The target is thiol reductase thioredoxin from Corynebacterium.

Target sequence: MSTIDVTKENFDELIQKDGIVFVDAWAEWCGPCKAFAPTFAKASEEHPDVTFAKLDTEAEEELAGKLGVTGIPNIIVFRDGIPLYQQAGNMPPADFESLIGQVKALDMEEVRKQYEKMLAEQGKQGE

Starting nanobody, numbered sequentially rather than by an antibody scheme: QVQLQESGGGLVQAGGSLRLSCTTSGRIYIIASMSWFRQAPGEEREFVGAIIMFLGRTNYADSVKGRFTISRDNAKNTFYLQMNSLKTEDTAVYYCAAANISGSVRDPDLYDYWGQGTQVTVSS

A model of the two together, with the target as the first chain:
Amino acid sequence: MSTIDVTKENFDELIQKDGIVFVDAWAEWCGPCKAFAPTFAKASEEHPDVTFAKLDTEAEEELAGKLGVTGIPNIIVFRDGIPLYQQAGNMPPADFESLIGQVKALDMEEVRKQYEKMLAEQGKQGE
Amino acid sequence: QVQLQESGGGLVQAGGSLRLSCTTSGRIYIIASMSWFRQAPGEEREFVGAIIMFLGRTNYADSVKGRFTISRDNAKNTFYLQMNSLKTEDTAVYYCAAANISGSVRDPDLYDYWGQGTQVTVSS
Repeated sequence: MSTIDVTKENFDELIQKDGIVFVDAWAEWCGPCKAFAPTFAKASEEHPDVTFAKLDTEAEEELAGKLGVTGIPNIIVFRDGIPLYQQAGNMPPADFESLIGQVKALDMEEVRKQYEKMLAEQGKQGE
Repeated sequence: QVQLQESGGGLVQAGGSLRLSCTTSGRIYIIASMSWFRQAPGEEREFVGAIIMFLGRTNYADSVKGRFTISRDNAKNTFYLQMNSLKTEDTAVYYCAAANISGSVRDPDLYDYWGQGTQVTVSS
């Protein structure tokens, strides 16, 4: 198992580096989170080129709030510091492997270009 | 591939409300942005509104701001357009669209996937 814990102290460092980060937001009381945990852990062993991070929403309430976690398990994906995916709910192992493959296959030149356009539009006014 | 299917269109009187649904199907895909566009006969396709999945930020055309609301039901892979205070100029075919990247949400070229459209007719 190659998962790491994300905290408000290491979050920026984890997601701002070049590379892919999957975040699994969870809580001890959450049955579906526990059902998903083996899938997440197995992926961390099979994809050593990807960072798999666990966010304990009870220990990190403020960070979970900043990340818009409104239901758990919550899977959040970043690549090169750009948020790409966020969805609440468990998923089958085959779907999770497909998601990893899709993130790896993205044309990051186009992703970055479009993301920067979005930020420039939002930062000017807030409209 | 993401498949998009709109539903909920129909005939409604001015001042009324209507809720459109856009259901995604197939395998899980990255959907970073989801939008609604509309096209009236003889006009170009027009941006209506969008939601960016990370943090759920929304963006609306000025003509619908305050009247239309986009929302998401994660459990059903469904996106909604709630249309209130409808006007005859809202009459159009409404299309949902999805992009696997974030970007300029008003630009139709951002979106890789489009639904077939659903007709909304607002009578006076």

All structures here are modelled, and all effects on binding are predicted from them rather than measured.

Our model suggests that changing glycine 103 to leucine, in the binder's CDR3 loop, severely hinders recognition of the target. The glycine only grazes the target's Gln114, Tyr115 and Met118, and with leucine the binder can no longer be placed reliably. There may be no room for a side chain so close to this helix.

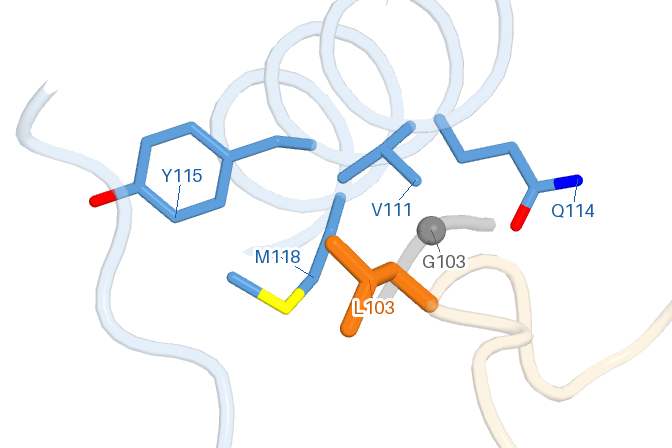
Glycine 103 to leucine near the target's Gln114, Tyr115 and Met118, with the old residue gray, the new one orange and target residues blue. Only one of the repeated predictions is pictured each time, with dashes for its possible hydrogen bonds; the text follows the consensus of the predictions, so the two can differ.

With tyrosine 29 to valine in CDR1 and isoleucine 52 to tyrosine in CDR2, the binder is predicted to bind more avidly. Val29 makes less contact with the target's Gln102, while Tyr52 rests against the target's Met118, which isoleucine hardly reached. The binder's Arg72 also loses a hydrogen bond to the target's Gln87. Aromatic rings pair well with methionine, but neither replacement can take the credit alone. Both enter the running best.

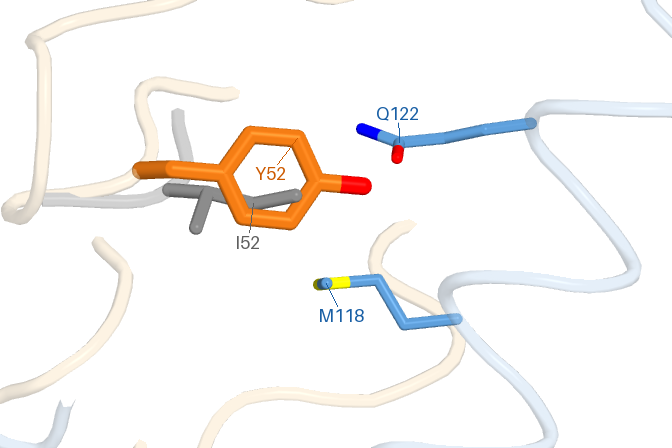
Isoleucine 52 to tyrosine, with the target's Met118 and Gln122.

Predicted binding with glycine 103 to glutamine and valine 105 to proline, both in CDR3, worsens sharply. The original residues skim the target, Gly103 at Gln114 and Met118 and Val105 at Glu121, and the variant finds no convincing position. Crowding at 103 is plausible again, though proline could also distort the loop.

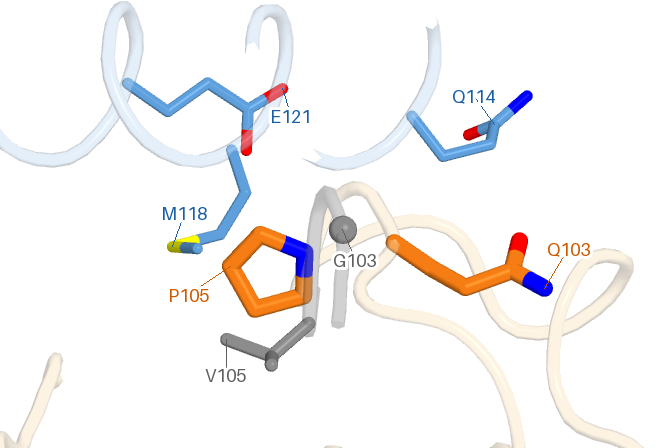
Glycine 103 to glutamine and valine 105 to proline, with the target's Gln114, Met118 and Glu121.

For leucine 55 to isoleucine in CDR2, the computed call is much worse. Leu55 lies against the target's Leu67 and makes a backbone hydrogen bond to its Gln86, whereas the variant yields no trustworthy complex. Isoleucine is the same size but branches nearer the backbone, so shape seems to matter here.

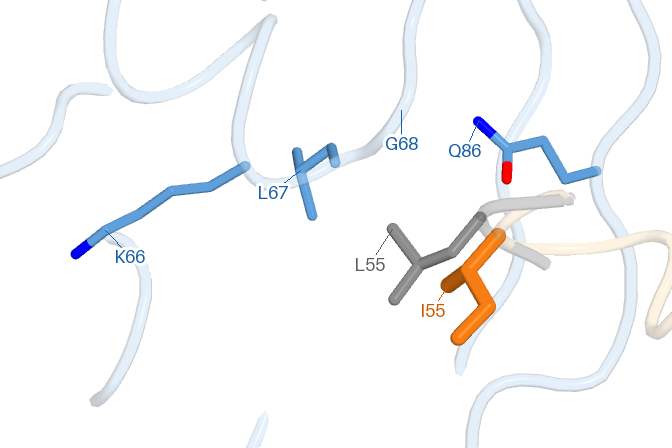
Leucine 55 to isoleucine, laid onto the earlier design's pose beside the target's Leu67 and Gln86.

When isoleucine 30 to valine is introduced into CDR1 of the running best, predicted binding declines. Valine keeps the contact and backbone hydrogen bond with the target's Gln102 but loses its Val103 and Leu106. One carbon shorter, it probably cannot reach this hydrophobic patch.

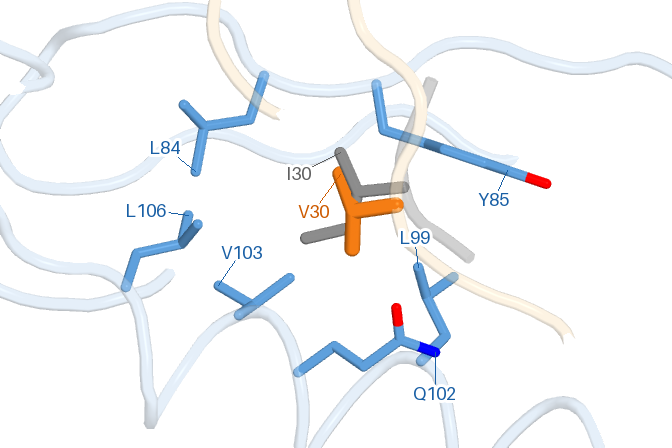
Isoleucine 30 to valine, with the target's Gln102, Val103 and Leu106.

The glycine 103 to serine change badly hurts predicted binding. Glycine's faint contacts with the target's Gln114 and Met118 once more give way to an uncertain placement. Since even a small side chain does this, the loop may need either glycine's close approach or a backbone shape that other residues adopt poorly.

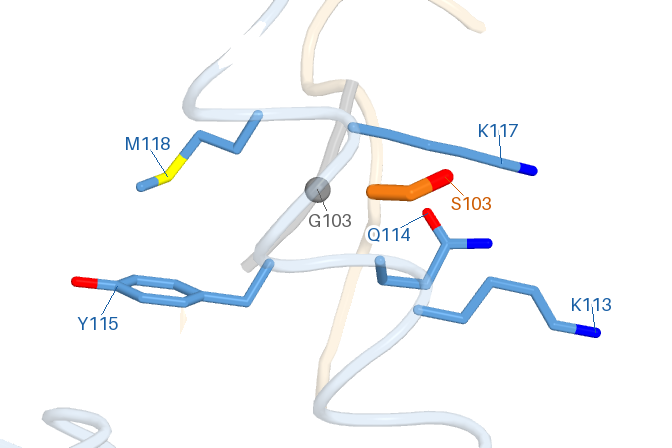
Glycine 103 to serine, laid onto the earlier design's pose beside the target's Gln114, Tyr115 and Met118.

Our model suggests that tyrosine 52 to leucine hinders recognition of the target. Both side chains meet the target's Met118, so the contacts do not explain the difference. Tyr52 stays.

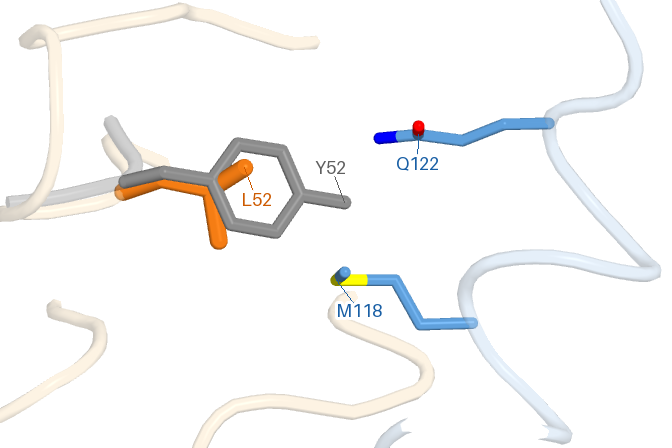
Tyrosine 52 to leucine, with the target's Met118 and Gln122.

With isoleucine 30 to leucine, the binder is expected to bind more avidly. Leucine keeps the target's Gln102 and Leu106, backbone hydrogen bond included, and trades its Val103 for Tyr85 and Leu99. Branching farther from the backbone may help it span the gap between the target's helix and strand. This variant becomes the running best.

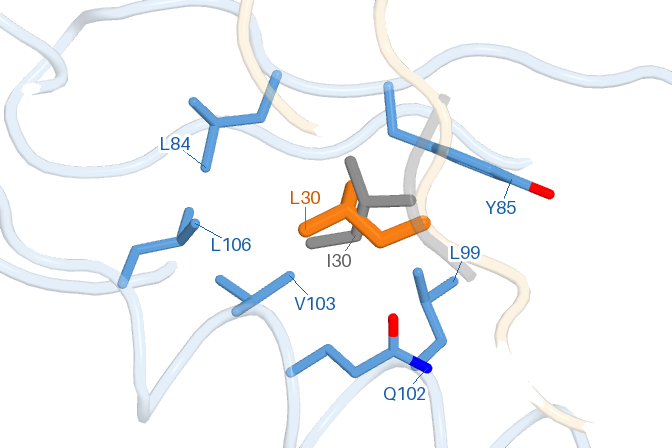
Isoleucine 30 to leucine, with the target's Tyr85, Leu99, Gln102, Val103 and Leu106.

Modelled binding with phenylalanine 54 to leucine, in CDR2, worsens. The ring reaches a hydrophobic cluster formed by the target's Leu67, Ile76 and Phe78, while leucine only follows the target strand from Pro83 to Gln86. The binder's Leu55 and Arg72 also lose their hydrogen bonds to that Gln86, and Leu55 leaves Leu67. New contacts elsewhere apparently fail to compensate.

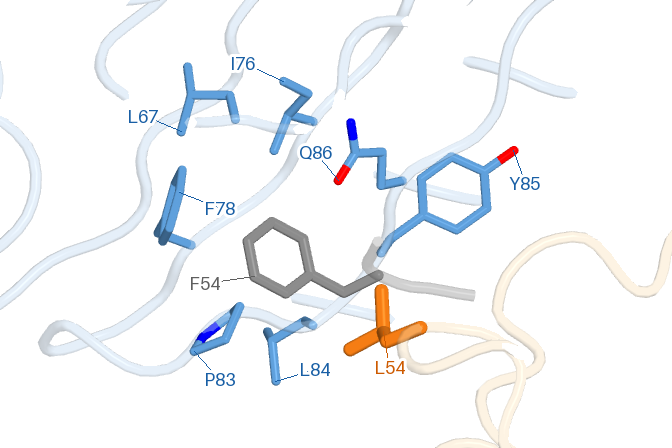
Phenylalanine 54 to leucine, with the target's Leu67, Ile76, Phe78 and Pro83 through Gln86.

For leucine 55 to phenylalanine, the predicted call is far worse. The ring retains the contact with the target's Leu67 and adds its Gly68, and the backbone hydrogen bond survives. These contacts leave the drop unexplained, and they show that touching more of the target is no guarantee of a better design.

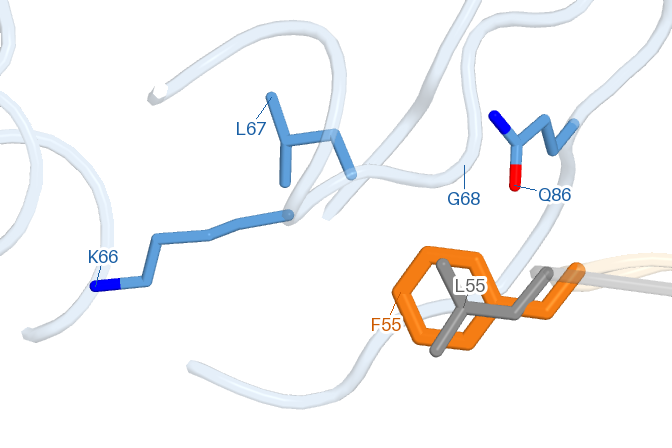
Leucine 55 to phenylalanine, with the target's Leu67, Gly68 and Gln86.

When serine 102 to proline is introduced into CDR3 of the running best, predicted binding improves. Serine merely brushes the target's Gln114, Tyr115 and Met118, while proline nestles against its Leu84, Tyr115 and Met118. The nonpolar ring probably suits this greasy surface and may stiffen the loop. The binder's Leu30 now also reaches the target's Leu84, and Tyr52 forms a hydrogen bond to the target backbone at Pro83. Pro102 is carried forward.

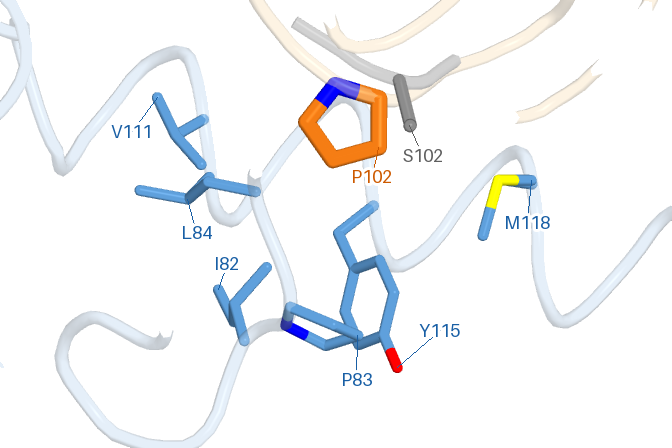
Serine 102 to proline, with the target's Leu84, Tyr115 and Met118.

The tyrosine 52 to leucine change, repeated with Pro102 present, is about neutral for predicted binding. Leucine keeps the target's Met118 but has no hydroxyl to bond with its Pro83. The binder's Leu30 and Pro102 lose some contact, while its Ile101 gains the target's Glu110 and its Asp107 forms a salt bridge with the target's Lys117. These gains may offset the losses, so a replacement's cost seems to depend on its surroundings. The running best keeps tyrosine.

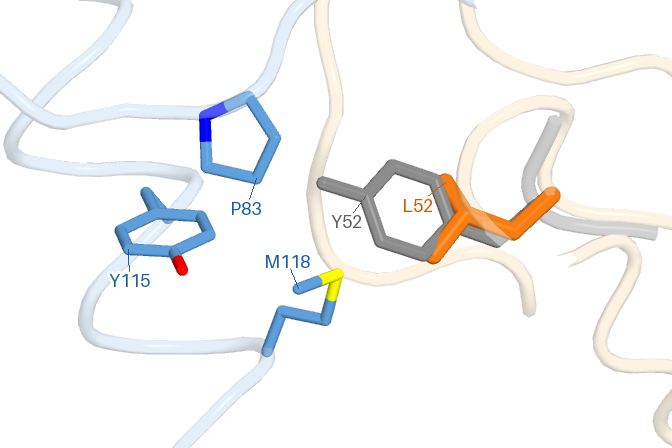
Tyrosine 52 to leucine, with the target's Pro83, Tyr115 and Met118.

Our model suggests that leucine 30 to valine hinders recognition of the target. Valine holds only the target's Gln102, giving up Leu84, Tyr85, Leu99, Val103 and Leu106. Despite new contacts from the binder's Ile28 and Ile101, valine again looks too short for this site.

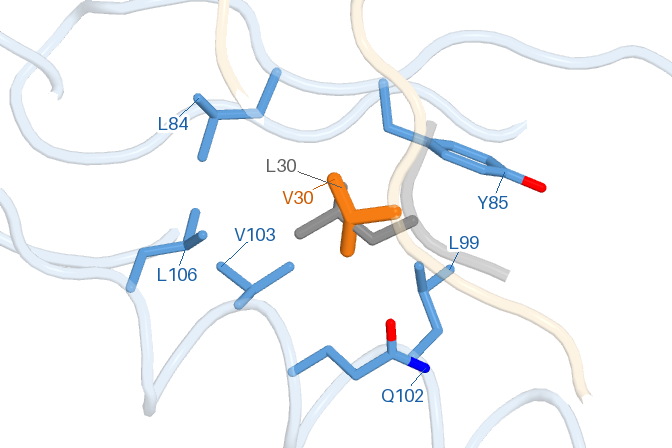
Leucine 30 to valine, with the target's Leu84, Tyr85, Leu99, Gln102, Val103 and Leu106.

Computed binding with tyrosine 52 to phenylalanine and phenylalanine 54 to isoleucine worsens greatly. Phe52 stays against the target's Met118 but loses the hydrogen bond to its Pro83. Ile54 abandons the target's Leu67, Ile76 and Phe78, just as leucine did. That resemblance casts suspicion on position 54, though this variant cannot separate the two effects.

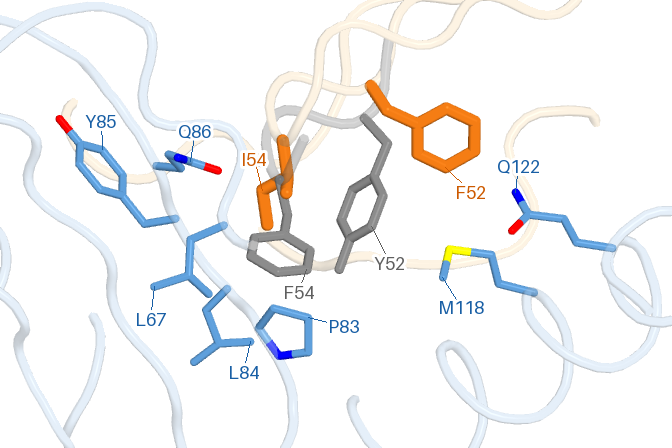
Tyrosine 52 to phenylalanine and phenylalanine 54 to isoleucine, with the target's Leu67, Pro83 through Gln86, and Met118.

When isoleucine 101 to leucine is introduced into CDR3 of the running best, predicted binding holds roughly steady. Leucine keeps the target's Val111 and lets go of its Gln114, while several hydrogen bonds rearrange elsewhere. Either hydrophobic shape seems adequate, and Ile101 remains.

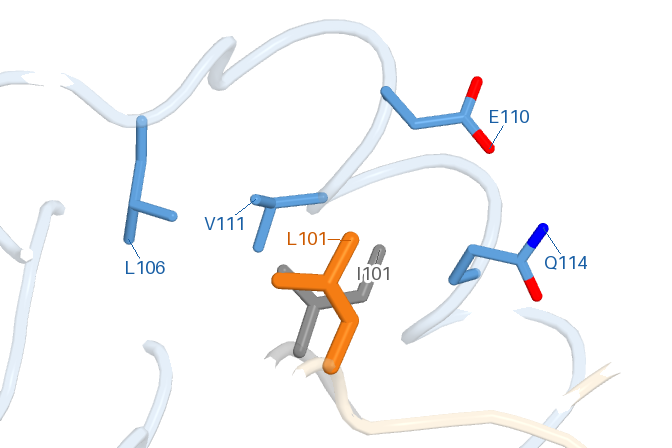
Isoleucine 101 to leucine, with the target's Glu110, Val111 and Gln114.

The leucine 30 to isoleucine change is roughly neutral for modelled binding. Isoleucine loses the target's Leu84, Tyr85 and Leu99 but, unlike valine, keeps Val103 and Leu106. The binder's Ile28 gains a backbone hydrogen bond to the target's Gln102, and Tyr52 switches its hydrogen bond from the target's Pro83 to Glu121. Such adjustments may explain why leucine's earlier advantage fades with Pro102 present. The running best is unchanged.

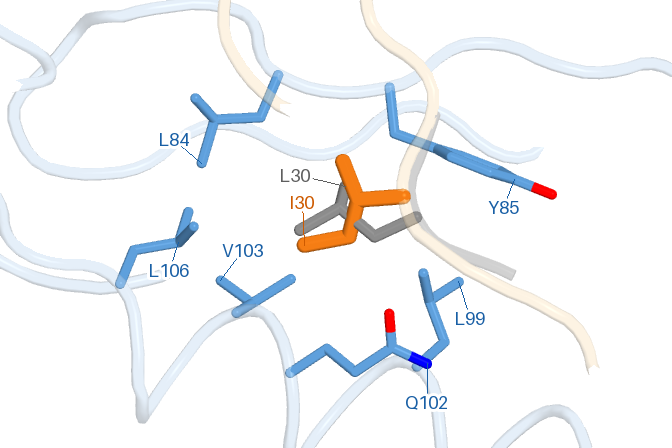
Leucine 30 to isoleucine, with the target's Leu84, Tyr85, Leu99, Gln102, Val103 and Leu106.

The best design overall combines tyrosine 29 to valine, isoleucine 30 to leucine, isoleucine 52 to tyrosine and serine 102 to proline. It is predicted to bind far better than the start, through a confidently modelled interface.

Final sequence: QVQLQESGGGLVQAGGSLRLSCTTSGRIVLIASMSWFRQAPGEEREFVGAIYMFLGRTNYADSVKGRFTISRDNAKNTFYLQMNSLKTEDTAVYYCAAANIPGSVRDPDLYDYWGQGTQVTVSS

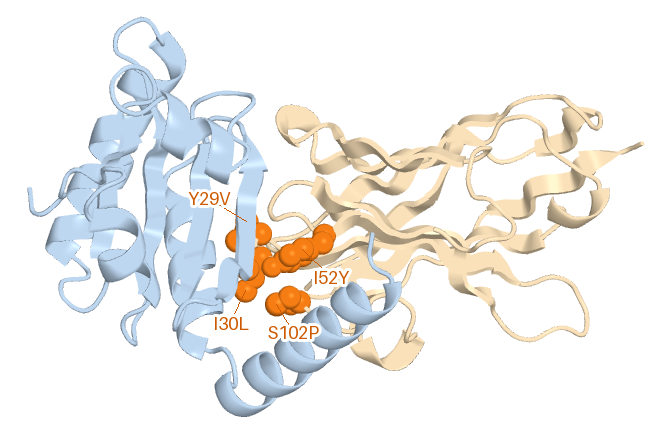
The final complex, with the target pale blue, the binder pale orange and side chains that differ from the start as orange spheres.

Against this target, the predictions favor well-fitted hydrophobic side chains on all three binder loops. Position 30 needs the reach of leucine or isoleucine to meet the target's Val103 and Leu106. Position 54 does best with phenylalanine against the target's Leu67, Ile76 and Phe78, with leucine beside it at 55. Proline is preferred to serine at 102, facing the target's Leu84, Tyr115 and Met118. Tyrosine is the safer choice at 52, although leucine matches it once Pro102 is present, and 101 accepts isoleucine or leucine. Backbone hydrogen bonds from Leu30 and Leu55 to the target's Gln102 and Gln86 accompany this packing.

The predictions argue against valine at 30, losing the ring at 54, and isoleucine or phenylalanine at 55. They also favor leaving glycine at 103, where every variant with a side chain fares far worse.